The target is the transcription elongation factor GreB: MSTNIITTEGHEALKKELDHLWRVYRPEITQKVAWAASLGDRSENADYQYNKKLLREIDRRVRYLRKRLEDVKVVAYSPEQEGKVFFGAWVEIENDEGETMKFRIVGYDEIYGRNDYISIDSPMARALLKKEEGDEVVVHTPTGEATWYVSSIRYGQGVSTD

The starting design is a minibinder of 80 residues: DKERIADFRLVLSALEDEMQYAKDNDDDELYDAYKAVKFAVQILFKLFKKATDEDEKQIIFKAFKRERSKEQTLYILNPR

Structure prediction before any mutation:
Amino acid sequence: MSTNIITTEGHEALKKELDHLWRVYRPEITQKVAWAASLGDRSENADYQYNKKLLREIDRRVRYLRKRLEDVKVVAYSPEQEGKVFFGAWVEIENDEGETMKFRIVGYDEIYGRNDYISIDSPMARALLKKEEGDEVVVHTPTGEATWYVSSIRYGQGVSTD
Amino acid sequence: DKERIADFRLVLSALEDEMQYAKDNDDDELYDAYKAVKFAVQILFKLFKKATDEDEKQIIFKAFKRERSKEQTLYILNPR
């Protein structure tokens, strides 16, 4: 298990996913299972078998989300973070080739479904922690070193609200 | 040429290990991303070994560097 920290927005997103699964999706699939079961021969009904499998997957995800929501701690913005890369930062970096990347450093639980989020547990995020604008960042990889420079650091309403 | 060939081999070896890591963690999307890069590097390596013209070799090696950059990006941006 990686870190047990999460952004305010990420915590709300997990809560929304859990609520949707429990209050909307699970009841919908339960009704489909009940409908298929009412038609008889359960062992040969493909819709019954499919929806039973889906229901089990939903229950597994619900159980997982409930446990994660108990375990995670929200790390919110603090003025002491300004000017340095910390958890929750939007960071823009560039290399000597002129390539740029822009992403937000977030918790393990928040990266799925977003291409502009990276985990605090990634090699890049670890290398970025405590860096300031203009700083060189060297990341060691199996195929050599990757060198980047911090172009900007922002917290709050940057690209995340849009 | 020995250094450039070694670079190809290093990246291919790393991609094998990275694919196995993604498979061990049930990360199909990451596995497929690494696999695509490996396939491209394999093709470029074959072309590099057949090339006799240095200009052609430089073009192929430049394309390889873009694939190496993709491999590194996949590595540094994902949880480890």

The site on GreB combines a hydrophobic patch, including M101, I118, M124 and V139, with a loop bearing T141, P142 and T143 and a stretch running from D121 to R126. The binder lays helix 3 across the patch and the loop, reaches target T143 with helix 1 as well, and sets its C-terminal tail against target I111, S119, D121, P123 and R126. All structures and changes in binding described here are computed predictions rather than measurements. Each trial edits the baseline, meaning the best design so far.

Trial 1 makes the binder edits Q72S, L77F and N78G. In helix 3, Q72 hydrogen-bonds to target T143 and L77 rests against target M101, I118 and M124, while N78 in the tail grazes target S122 and P123. The set is predicted to diminish binding sharply and is dropped. No reliable bound structure emerges. A bulky phenylalanine, a short serine or a flexible glycine could each disturb the fit, but their effects cannot be separated.

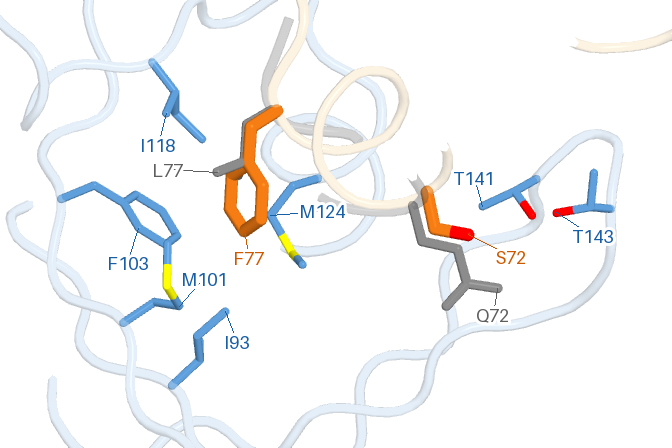
L77F and Q72S near target M101, I118, M124 and T143, with old side chains in gray, new ones in orange and target residues in blue. Throughout, dashed lines are the polar contacts of just the one model drawn; the description keeps to bonds found in a majority of the models.

Trial 2 tests F39K in helix 2, where the phenylalanine has no lasting contact with GreB. The edit is predicted to be neutral, and the baseline stands. The lysine does not engage the target either, which probably explains why so different a side chain is tolerated.

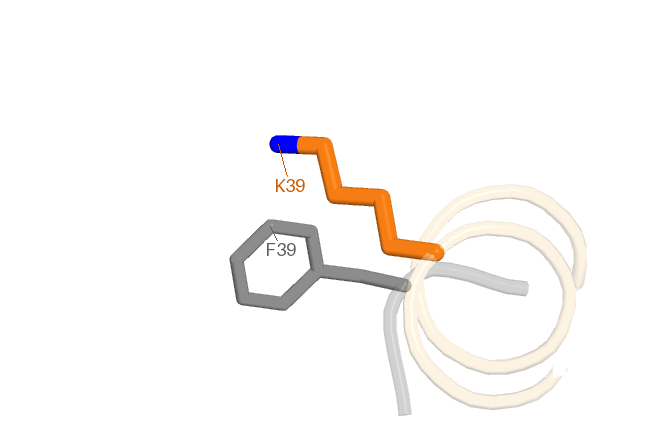
F39K, with no target residue close enough to draw.

Trial 3 tests R80Q. This terminal arginine lies against target P123, and its backbone hydrogen-bonds to target D121 and R126. Computed binding goes down steeply, so arginine stays. The variant cannot be placed on GreB with confidence. Since glutamine offers the same backbone, the side chain seems to matter, perhaps through its positive charge near the acidic target D121.

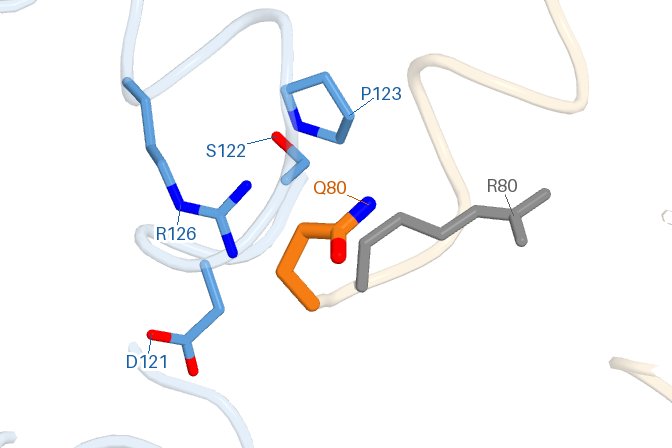
R80Q superimposed on the baseline, beside target D121, S122, P123 and R126.

Trial 4 combines V11N and E18P in helix 1 with S69A in helix 3. V11 sits against target T143, while E18 and S69 only brush target P142 and E99, respectively. Computed binding is about unchanged, and the edits are not kept. N11 makes only a glancing contact, and P18 and A69 make no steady ones. Binder A14 now meets target P142 and binder R68 leans on target T143, but E71 loses its packing and R80 its backbone hydrogen bonds. Gains and losses may cancel.

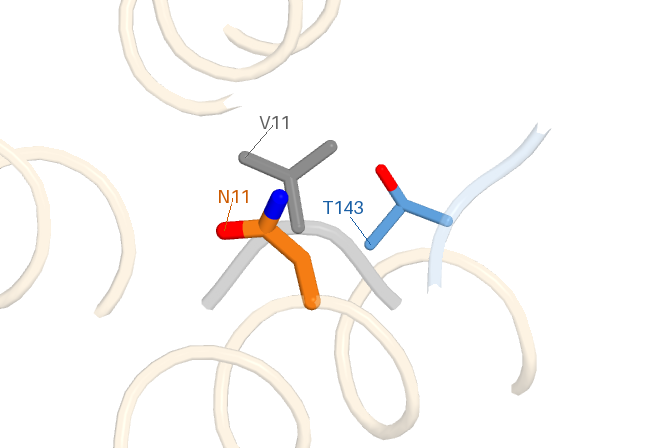
V11N beside target T143.

Trial 5 joins F39E, E71Q and R80Q. F39 is off the interface, E71 in helix 3 touches and hydrogen-bonds to target T143, and R80 engages target D121, P123 and R126. The combination is predicted to be strongly deleterious and is discarded. It yields no dependable complex. R80Q alone does the same, so little can be learned about the other edits.

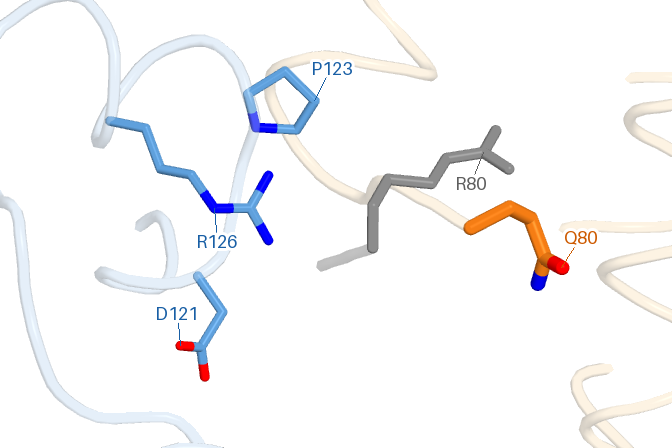
R80Q overlaid on the baseline, near target D121, P123 and R126.

Trial 6 places an edit in each helix: D7E, Q42E and S69N. D7 and Q42 have no steady partner on GreB, and S69 skims target E99. Together the edits are predicted to boost binding, and all three enter the baseline. E7 and E42 remain out of contact, while N69 lightly touches target E97. These contacts do not explain the gain, and no single edit can be credited.

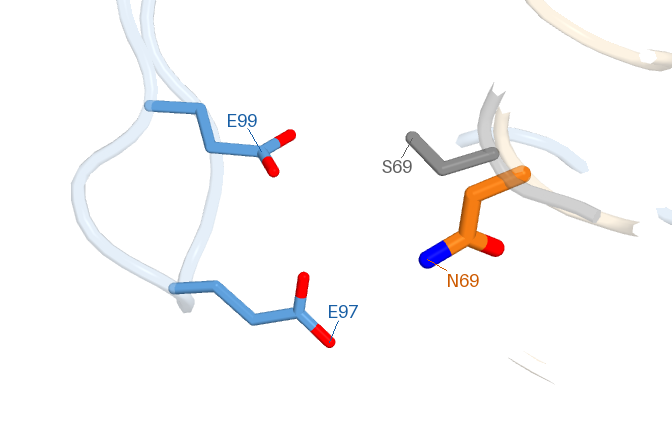
S69N near target E97 and E99.

Trial 7 introduces V11R, replacing the helix 1 valine that rests on target T143. Computed binding goes far down, and valine is retained. No trustworthy pose is found. Given that asparagine is tolerated here in trial 4, the likely difficulty is arginine's length or charge rather than polarity as such.

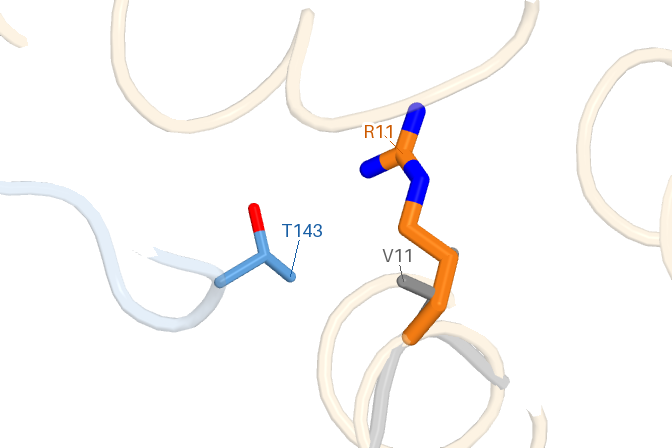
V11R superimposed on the baseline, next to target T143.

Trial 8 tests R80K, where the tail meets target D121, P123 and R126. The edit is predicted to be deleterious and is not adopted. Lysine preserves those contacts, and binder Q72 even adds a hydrogen bond to target T141, so the contacts leave the loss unexplained. The order of arginine, then lysine, then glutamine suggests that positive charge helps and that arginine's broad guanidinium group adds something more.

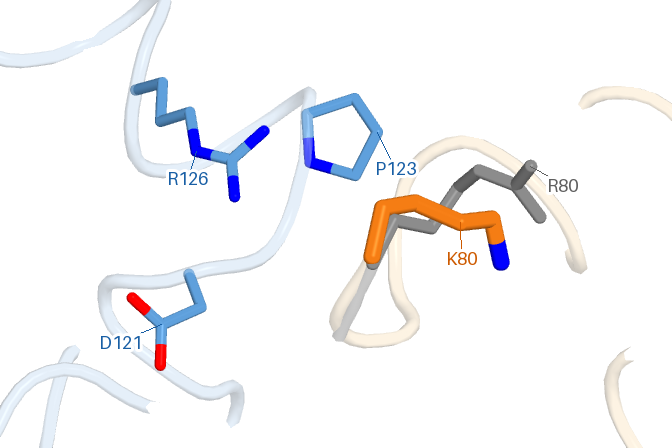
R80K beside target D121, P123 and R126.

Trial 9 combines E18D, Y75R and P79H. E18 grazes target P142, Y75 in helix 3 lies against target P123, T141 and P142, and P79 in the tail nestles against target Y108, I111 and S119. These edits are predicted to diminish binding, leaving the baseline as it is. D18 has no steady contact, R75 keeps target T141 and P142 but loses P123, and H79 merely brushes target D121, S122 and P123. Binder R80 also loses its contact with target P123 and trades its hydrogen bond to D121 for packing. A displaced tail is a plausible cause, though the edit responsible is not isolated.

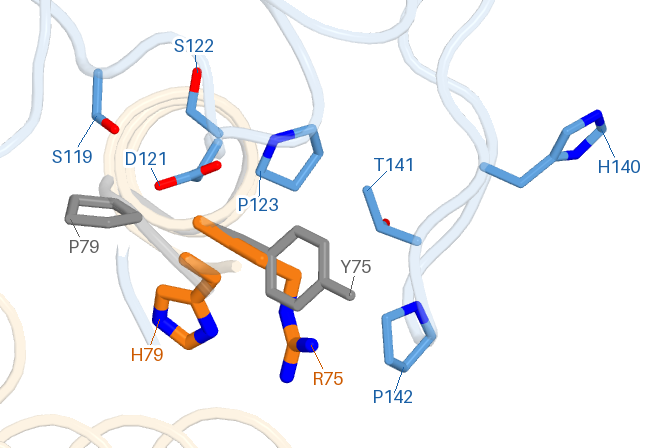
Y75R and P79H among target S119, D121, P123, T141 and P142.

Trial 10 changes the same tyrosine alone, with Y75Q, at its seat against target P123, T141 and P142. The edit is predicted to be highly deleterious, so tyrosine remains. The variant has no well-defined placement. Aromatic rings stack well on prolines, and glutamine probably offers too little surface to substitute. The longer, flat-tipped arginine of trial 9 may do so in part.

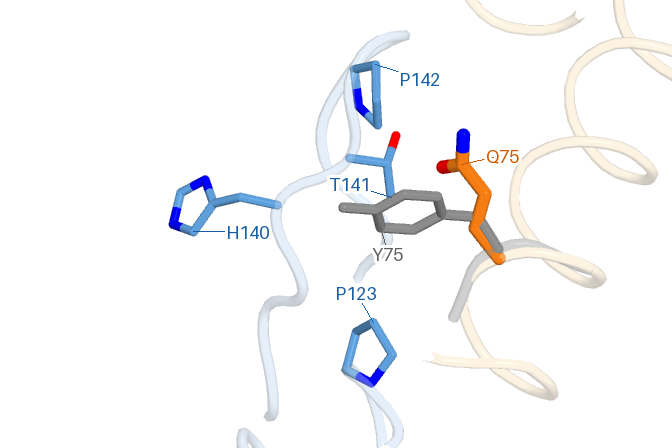
Y75Q overlaid on the baseline, with target P123, H140, T141 and P142.

Trial 11 makes Y21M, Q72N and I76F. Y21 in helix 1 is off the interface, and Q72 hydrogen-bonds to target T143. I76 in helix 3 fits against target M124 and V139 and shares a backbone hydrogen bond with M124. Computed binding goes down by a wide margin, and the set is rejected. With no reliable complex, the cause is uncertain: phenylalanine may crowd the isoleucine's niche, or asparagine may fall short of target T143.

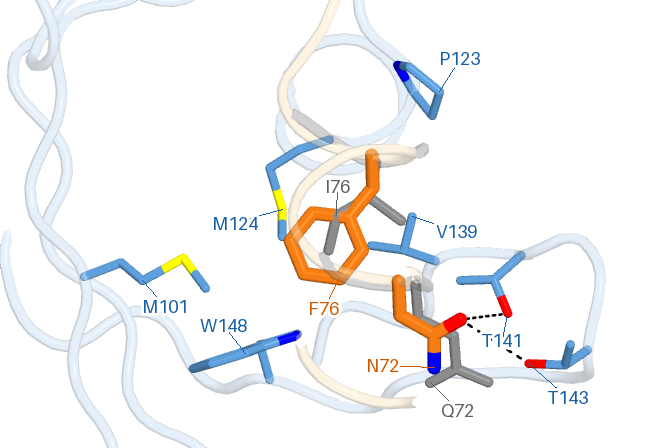
I76F and Q72N near target M124, V139, T141 and T143.

Trial 12 tests E71F, replacing the helix 3 glutamate that both touches and hydrogen-bonds to target T143. The edit is predicted to be beneficial and joins the baseline. F71 gives up the hydrogen bond but still lies against T143, as binder R68 now does too. The ring probably covers the threonine's nonpolar surface better, and it avoids the cost of partly burying a charge.

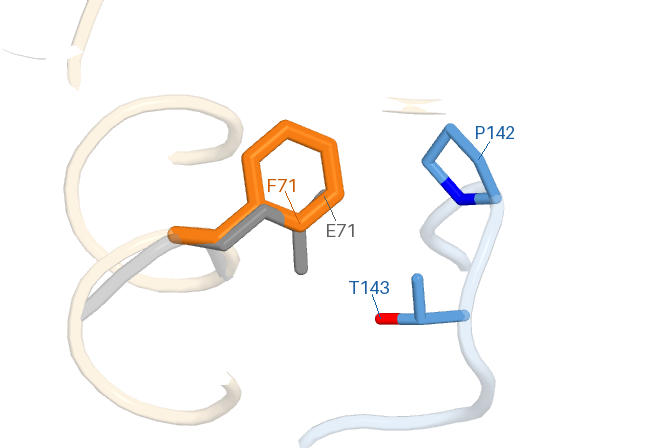
E71F beside target P142 and T143.

Trial 13 applies L77T to the leucine resting on target M101, I118 and M124. Computed binding holds roughly level, and leucine stays. T77 keeps target M101 and I118 but loses M124, while binder F71 gains a contact with target P142. Threonine's methyl group may cover enough of the patch, or the new contact may compensate.

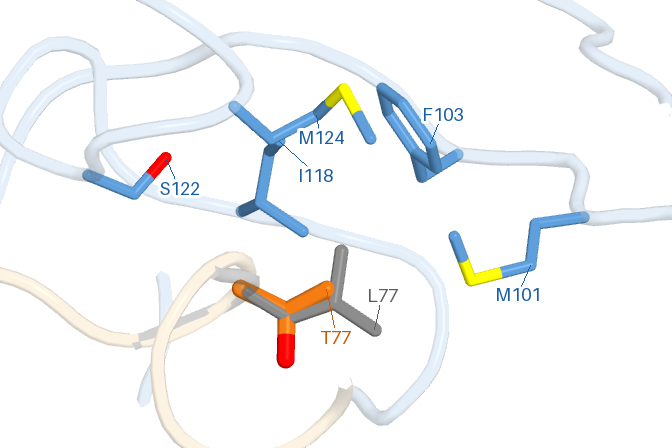
L77T near target M101, F103, I118 and M124.

Trial 14 tests T73I, at a helix 3 position that only skims target M101. The change is predicted to be neutral and is not carried forward. I73 touches M101 just as lightly, so its added hydrophobic surface apparently goes unused. Elsewhere, binder Q72 gains a hydrogen bond to target T141, and binder V11 loses its packing against target T143.

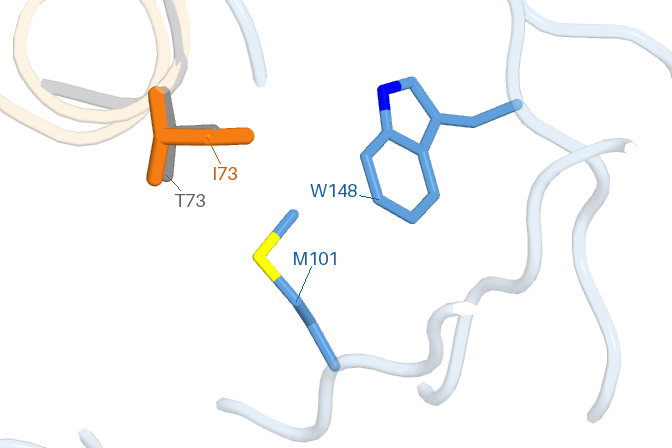
T73I near target M101 and W148.

Trial 15 unites F39K, T73I and L77T. F39 has no target partner, T73 grazes target M101, and L77 contacts target M101, I118 and M124. Predicted binding scarcely moves, and the baseline is kept. K39 stays out of contact, I73 still grazes target M101, and T77 again loses target M124. Binder N69 adds a hydrogen bond to target E99. Edits that are neutral separately show no sign of cooperating.

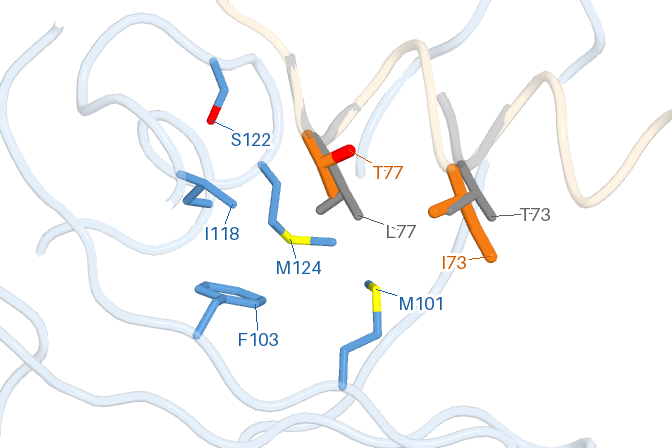
L77T and T73I with target M101, F103, I118 and M124.

Trial 16 applies F39K alone to the current baseline, where F39 still makes no steady contact with GreB. The edit is again predicted to be neutral and is left out. K39 finds no partner, as expected of a position outside the interface.

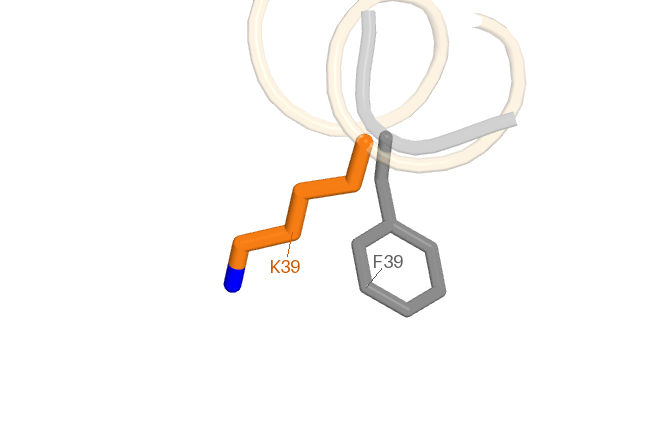
F39K, with no target residue near enough to show.

The best design overall comes from trial 12. It carries D7E, Q42E, S69N and E71F, has a confidently modelled interface, and is predicted to bind far better than the starting design.

Its sequence is: DKERIAEFRLVLSALEDEMQYAKDNDDDELYDAYKAVKFAVEILFKLFKKATDEDEKQIIFKAFKRERNKFQTLYILNPR

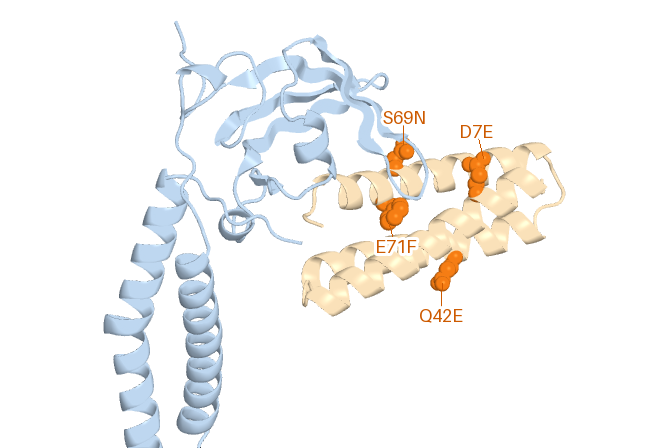
The final complex, with GreB in pale blue, the binder in pale orange and the side chains changed from the start as orange spheres.

For this site on GreB, the predictions favor an interface carried by the binder's helix 3 and tail. Against the target loop from T141 to T143, they prefer phenylalanine to glutamate at binder position 71, an aromatic ring at 75 that also reaches target P123, and a compact residue rather than arginine at 11. At position 80 they favor arginine, with lysine poorer and glutamine much poorer. The hydrophobic patch is covered by the aliphatic binder residues I76 and L77, although threonine is tolerated at 77.

Shortening binder Q72, replacing P79, or putting phenylalanine at 76 or 77 is best avoided, with the caveat that these edits lower predicted binding only as parts of sets. Likewise, E7, E42 and N69 are favored as a group, for reasons the contacts do not reveal. The substitutions tried at 39 and 73 offer no predicted gain.